# Side-chain replacements in a minibinder against a WXXGXW repeat protein

A tyrosine lies between the glycine and the closing tryptophan of one WXXGXW motif in the target, a BcpO-related WXXGXW repeat protein from Pseudomonadota. Around it, aromatic strands and several arginines form the site for a 67-residue, three-helix minibinder. Every structure and binding effect described here is a computational prediction, not a measurement.

Target sequence: MRIQIAIGALTLAAAAALAPRASEARVYVNVDIAPPPPRVVVVPDPRPGYEWAPGYWYWNGAYHRHYWHDGYWIRARAGHHWVGAHWEPYGPRWRYVPGYWQ

Starting binder: GLDDFDPADVAYLEALSRDELLGQRRMYVRARRQHAESGYDIEYEREYDEEMAVEIALIEAILAARA

Predicted starting complex, target first:
Amino acid sequence: MRIQIAIGALTLAAAAALAPRASEARVYVNVDIAPPPPRVVVVPDPRPGYEWAPGYWYWNGAYHRHYWHDGYWIRARAGHHWVGAHWEPYGPRWRYVPGYWQ
Amino acid sequence: GLDDFDPADVAYLEALSRDELLGQRRMYVRARRQHAESGYDIEYEREYDEEMAVEIALIEAILAARA
């Protein structure tokens, strides 16, 4: 594939149709320290048109520790559900996963 | 004025007590600060930050109207 060769990265001529892989250039936060357990927080009464985004731990690089992000209301999207932000094991480290609609 | 806001949001928030409104405002103010402190994906989450700012503005408008 001439396009694949000409670009200097694995073009990725077939992978040009696979542009989603290029979107992985986004910076991810990886830390050595496991997050604490999620805090147990009372979920507020339902709000019409909204979904509760649960609280989560985030990494504060300035203080080198996890800080708690409180939950909040996020506008619901019909046919979708909010997946709250969380941490996943990533080899010997932990990777932050931002919230997203599935 | 309140007619610039989503009517369902206005109806919901106007039914809240002053303490409940202040609690919700505090929730959004704190969430916005926590997002900014995290530094993650600010571009990706800009839409949510703007929605929180709208909610804060609506709460403040309702509190001002009650004063």

Initially, binder helix 2 lies across target H69, Y72 and W73, while acidic residues on helices 1 and 3 pair with target arginines. All replacements are in the binder, each candidate being made from and compared with the best design so far.

## 1. M52->F

M52->F, in helix 3, pushes predicted binding upward and is kept. Both side chains rest against target Y72, but a rigid ring may suit the tyrosine better than flexible methionine does. Binder Y44 also gains contact with target W82, while the backbone of binder A31 loses its hydrogen bond to target H69.

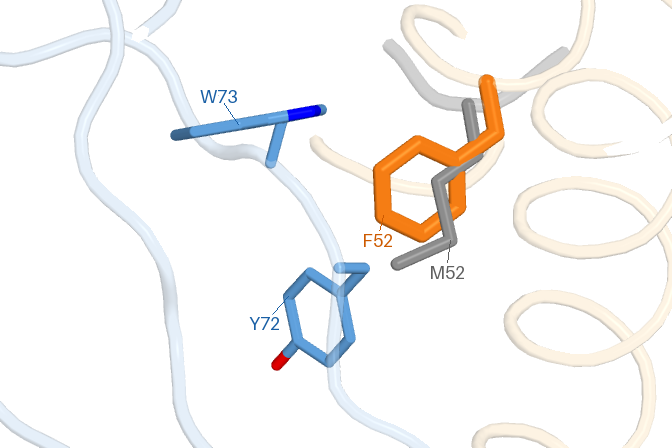
M52->F beside target Y72 and W73, with the old side chain gray, the new one orange and target residues blue. In every panel, a dashed line is a polar contact in that particular model; the text goes by what most predictions agree on, which may be fewer bonds.

## 2. Q24->Y

With Q24->Y in helix 2, the binder is predicted to hold the target more firmly. Glutamine only grazes target R47 and W73, whereas tyrosine lies against both, probably because its broad ring complements their flat groups. Binder Y28 adds a hydrogen bond to the backbone of target W73. The replacement is carried forward.

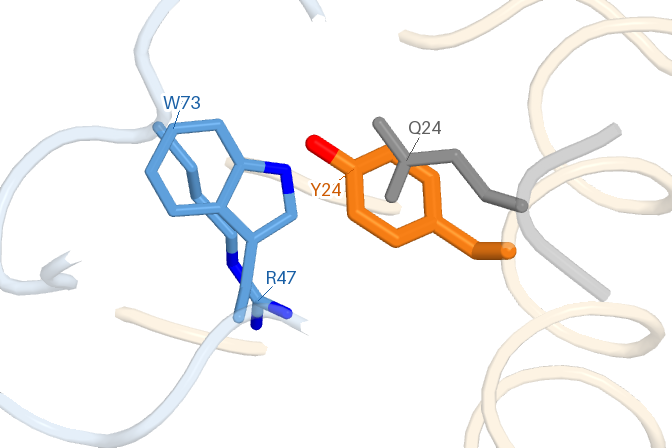
Q24->Y with target R47 and W73.

## 3. V54->A

The computed verdict on V54->A, in helix 3, is improved binding, and alanine stays. Neither residue contacts the target consistently. Binder R30 gains packing against target D70, but binder D6 and D9 lose polar interactions, so the contacts do not readily explain the gain.

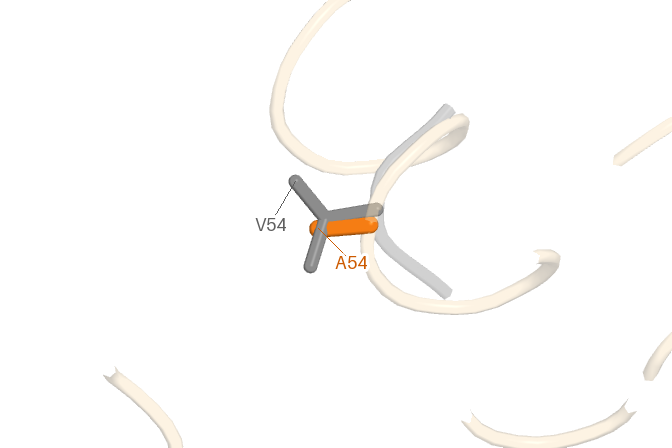
V54->A, with no target residue near enough to draw.

## 4. R30->I

R30->I, in helix 2, pushes predicted binding sharply downward and is discarded. Arginine lies against target D70 and forms a salt bridge, while uncharged isoleucine finds no lasting partner. The binder also shifts, and its Q34 loses hydrogen bonds to target H69 and D70, so the cost may reflect this wider disturbance.

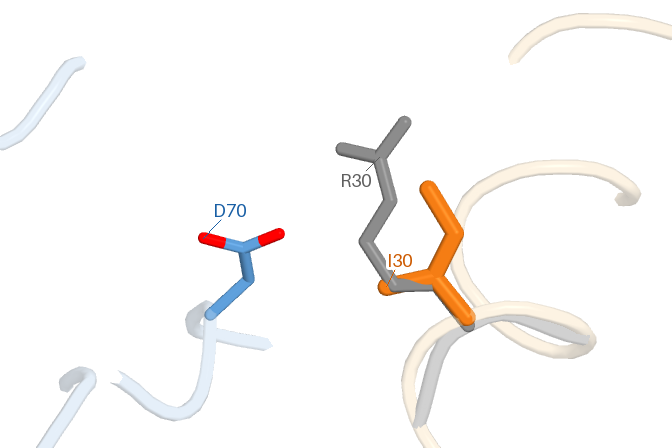
R30->I with target D70.

## 5. E45->D, Y48->L and E51->S

With E45->D in a loop, and Y48->L and E51->S in helix 3, the binder is expected to hold the target more firmly. All three are kept, though none can be credited alone.

Binder Y48 touches target I74 and W82 and hydrogen-bonds to target W101; the smaller leucine instead joins the hydrophobic cluster on target Y72. Position 45 has no stable contact before or after, and position 51 gives up a marginal one with target R75. Elsewhere, binder L13 and Y28 gain packing on target R47 and W73 respectively. Binder R30 loses its salt bridge to target D70, suggesting that this bridge is itself dispensable.

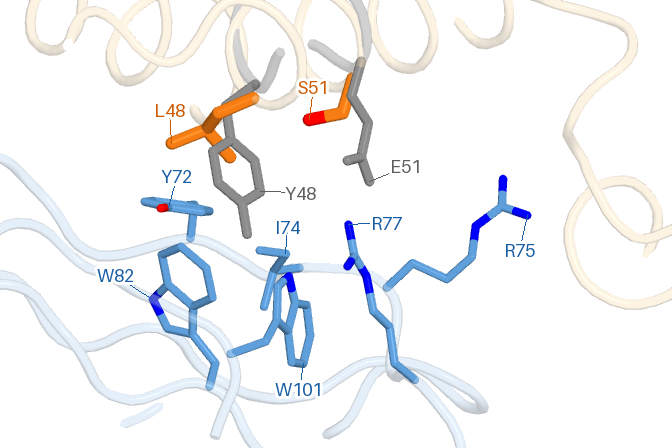
Y48->L and E51->S with target Y72, I74, R75, R77, W82 and W101.

## 6. D4->F

For D4->F, in the opening loop, the predicted verdict is steady binding. The backbone hydrogen bond to target R75, which needs no particular side chain, persists. The ring adds contact with that arginine to no evident benefit, and aspartate remains.

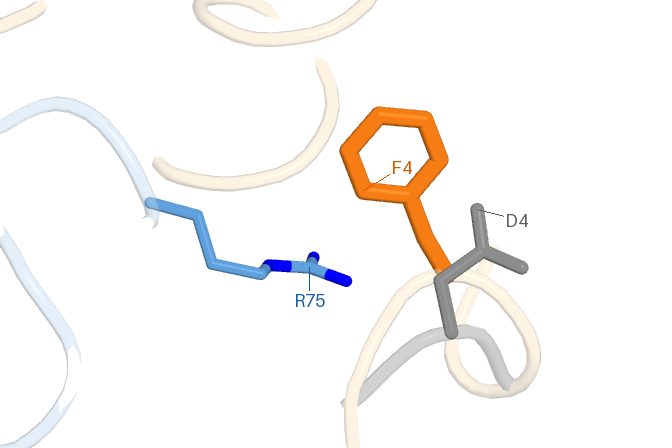
D4->F with target R75.

## 7. M27->I

M27->I, in helix 2, moves modelled binding downward and is dropped. Methionine reaches target W52, Y72 and W73; isoleucine keeps the tyrosine and meets target P44, but loses both tryptophans. A long, unbranched chain probably fits among these rings better than one branched near the backbone.

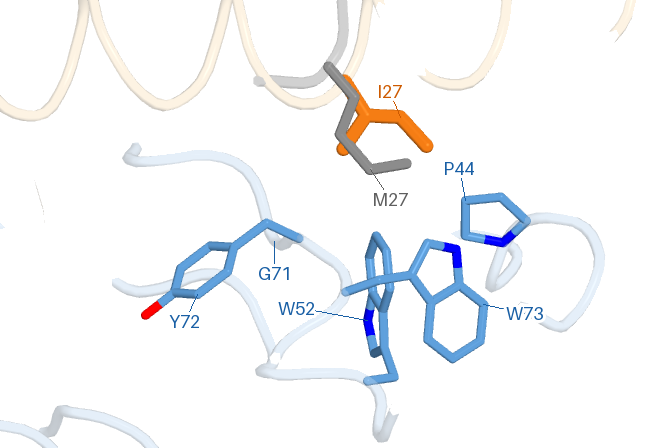
M27->I with target P44, W52, G71, Y72 and W73.

## 8. Y12->I

With Y12->I in helix 1, the binder is predicted to hold the target far less firmly, so tyrosine stays. Its ring rests on target R47 and P48, whereas isoleucine merely brushes target P48 and Y50, and the binder shifts. Arginine and proline both associate well with aromatic faces, so the ring may anchor this helix on the target loop.

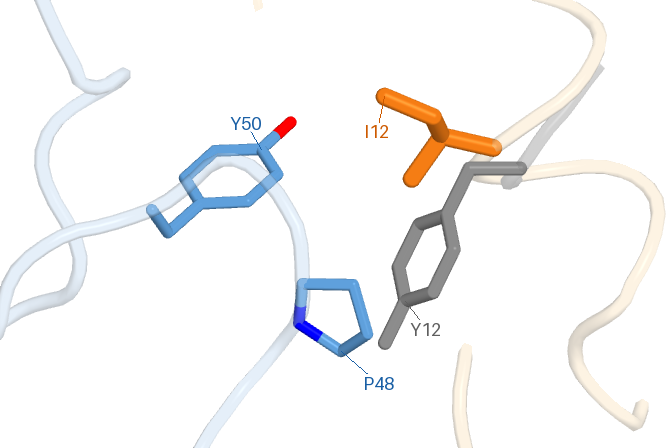
Y12->I with target P48 and Y50, the old binder laid onto the new pose.

## 9. L13->P, Y24->F and E47->W

The computed verdict on L13->P, Y24->F and E47->W, one in each helix, is greatly worsened binding, and none is kept. Beforehand, binder L13 and Y24 touch target R47, the latter also meets target W73, and binder E47 pairs with target R77. The candidate cannot be placed reliably, so its contacts are unknown. Proline may disrupt helix 1 and tryptophan cannot form the salt bridge, but the individual effects are unresolved.

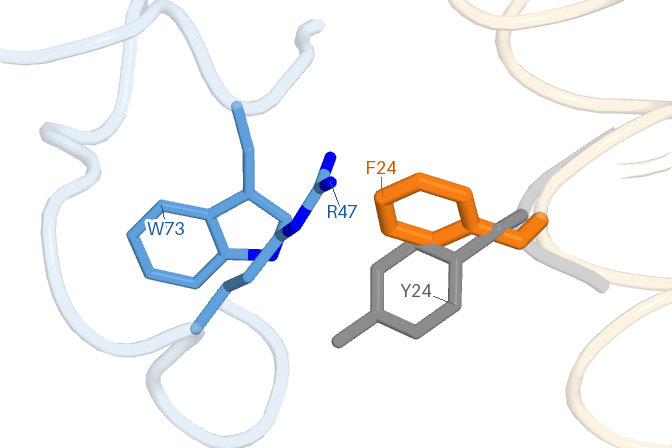
Y24->F with target R47 and W73, the candidate laid onto the earlier design's pose.

## 10. Y28->Q, Q34->L and E47->D

Together, Y28->Q and Q34->L in helix 2 and E47->D in helix 3 drive predicted binding steeply downward and are discarded. The binder adopts a different placement. Position 28 keeps its hydrogen bond to the backbone of target W73, but loses packing there and its bond to target R47. Leucine at 34 touches target Y58 in place of glutamine's hydrogen bonds to target W68 and D70. The shorter aspartate at 47 scarcely reaches target R77. Any of these losses could contribute.

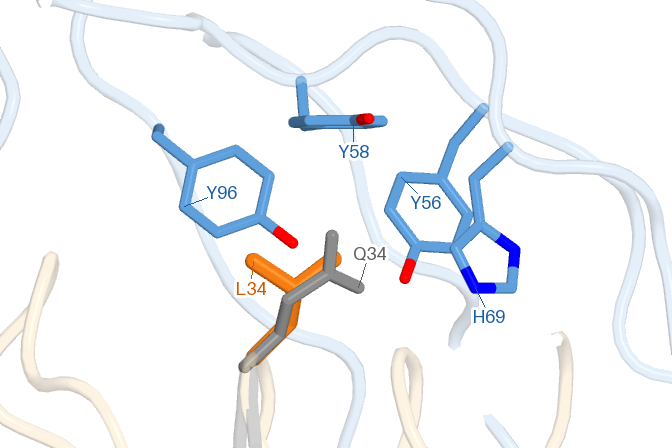
Q34->L with target Y56, Y58, H69 and Y96, the old binder laid onto the new pose.

## 11. Q34->H

With Q34->H alone, the modelled binder holds the target much less firmly, and glutamine is retained. Histidine lies against target Y58 and H69, but loses the hydrogen bonds to target W68 and D70, including those to their backbone. Glutamine's flexible amide apparently offers a geometry that the ring cannot match.

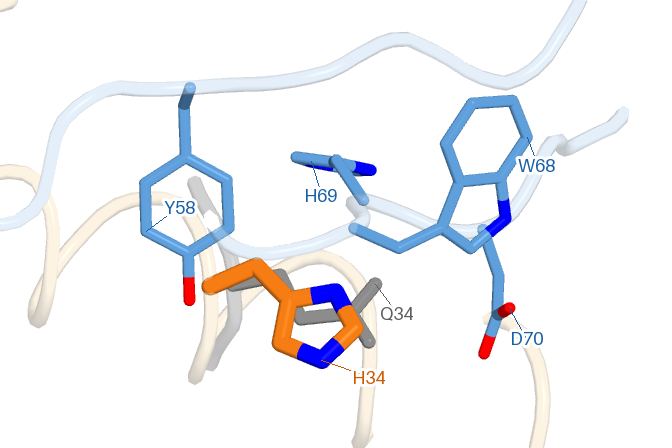
Q34->H with target Y58, W68, H69 and D70.

## 12. E55->Q

For E55->Q, in helix 3, the predicted verdict is worsened binding, so glutamate stays. Glutamine hydrogen-bonds to target R47 and Y50, but lacks the salt bridge to the former and the packing on the latter. Since the two side chains are similar in size, lost charge is the likely cause.

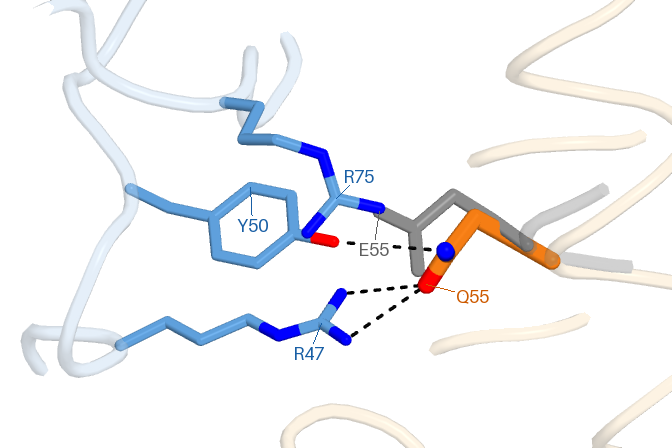
E55->Q with target R47, Y50 and R75.

## 13. I42->E

I42->E leaves predicted binding essentially where it is and is not adopted. Neither side chain, in the loop between helices 2 and 3, engages the target consistently. Binder R30 regains its salt bridge to target D70 without a net benefit.

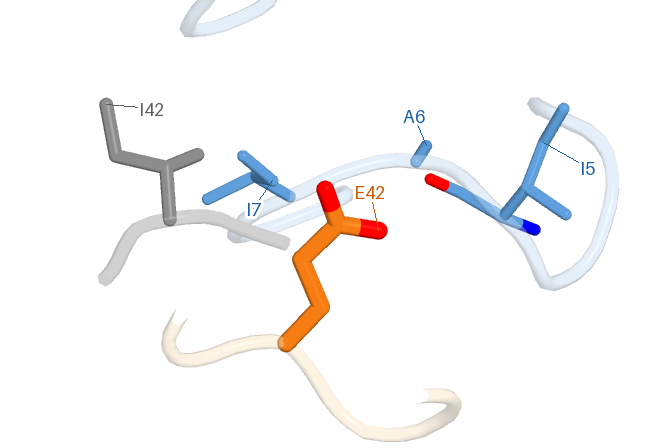
I42->E with target I5, A6 and I7, the old binder laid onto the new pose.

## 14. I42->V

With I42->V, the binder is expected to hold the target about as firmly, and isoleucine remains. Valine likewise has no lasting partner, although binder Q34 gains contact with target Y58. Tolerance of both an acid and a smaller hydrophobe suggests that this position contributes little.

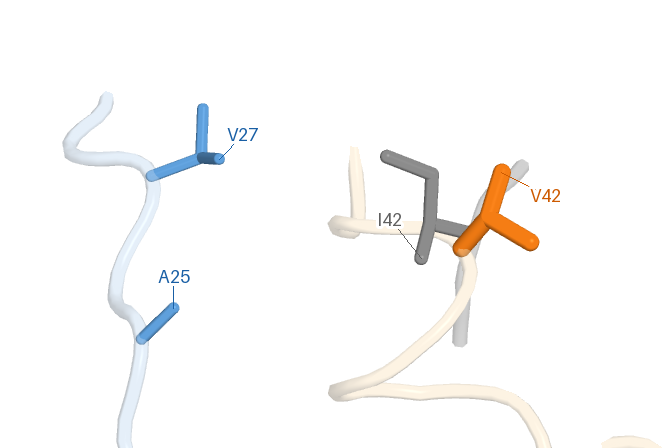
I42->V with target A25 and V27.

## 15. Q34->R

The computed verdict on Q34->R is worsened binding, and it is set aside. Arginine touches target Y58 and H69 and hydrogen-bonds to target Y96. Like leucine and histidine, however, it forfeits the bonds to target W68 and D70, supporting the inference that those particular bonds matter.

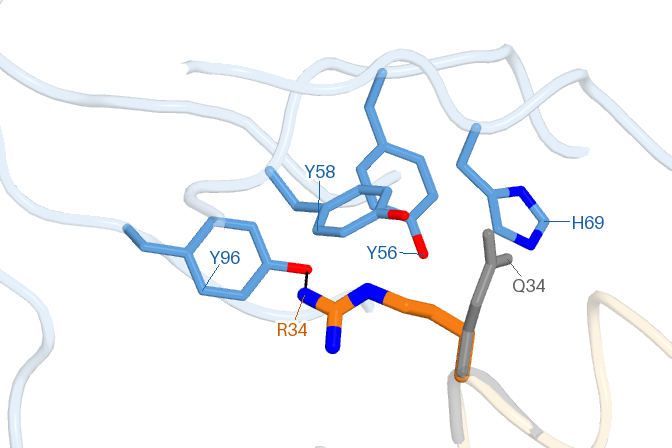
Q34->R with target Y56, Y58, H69 and Y96, the old binder laid onto the new pose.

## 16. Y40->W

Y40->W, in the loop after helix 2, moves predicted binding in neither direction and is not kept. Tryptophan preserves contact with target V29 but loses target Y96, while binder R30 re-engages target D70. The larger ring offers no apparent advantage.

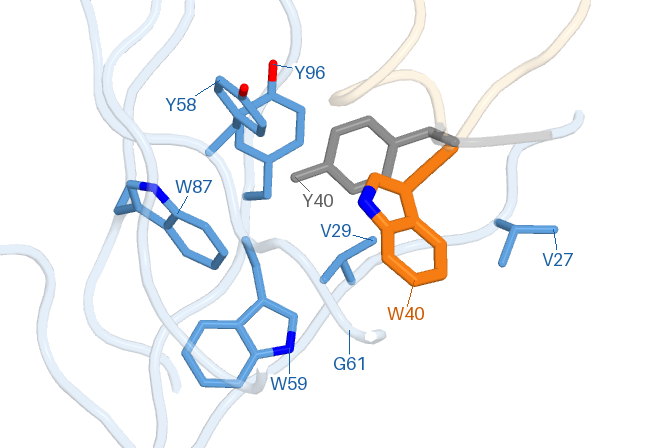
Y40->W with target V27, V29, Y58, W59, G61, W87 and Y96.

## What the target wants from a binder

The best design overall is candidate 5, carrying Q24->Y, E45->D, Y48->L, E51->S, M52->F and V54->A. Its predicted binding is far better than that of the start, and its interface is modelled with confidence.

Final binder: GLDDFDPADVAYLEALSRDELLGYRRMYVRARRQHAESGYDIEYDRELDESFAAEIALIEAILAARA

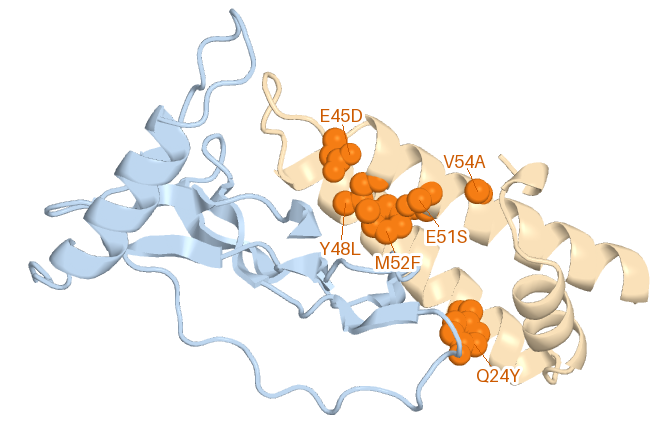
The final complex, with the target pale blue, the binder pale orange and side chains that differ from the start as orange spheres.

The predictions favor hydrophobic cover for target Y72, supplied by binder M27, A31, L48 and F52, with the flexible methionine also reaching the neighbouring tryptophans. They favor aromatic rings at binder positions 12 and 24 against target R47, a negative charge at 55 to pair with it, and glutamine at 34 to bond with the backbone of target W68 and D70. Binder L13, Y28 and E47 also line the interface, though they are replaced only in combinations. Positions 4, 40 and 42 tolerate the replacements tried.

The predictions disfavor isoleucine at binder positions 12, 27 and 30, a neutral amide at 55, and side chains at 34 that trade glutamine's hydrogen bonds for other contacts.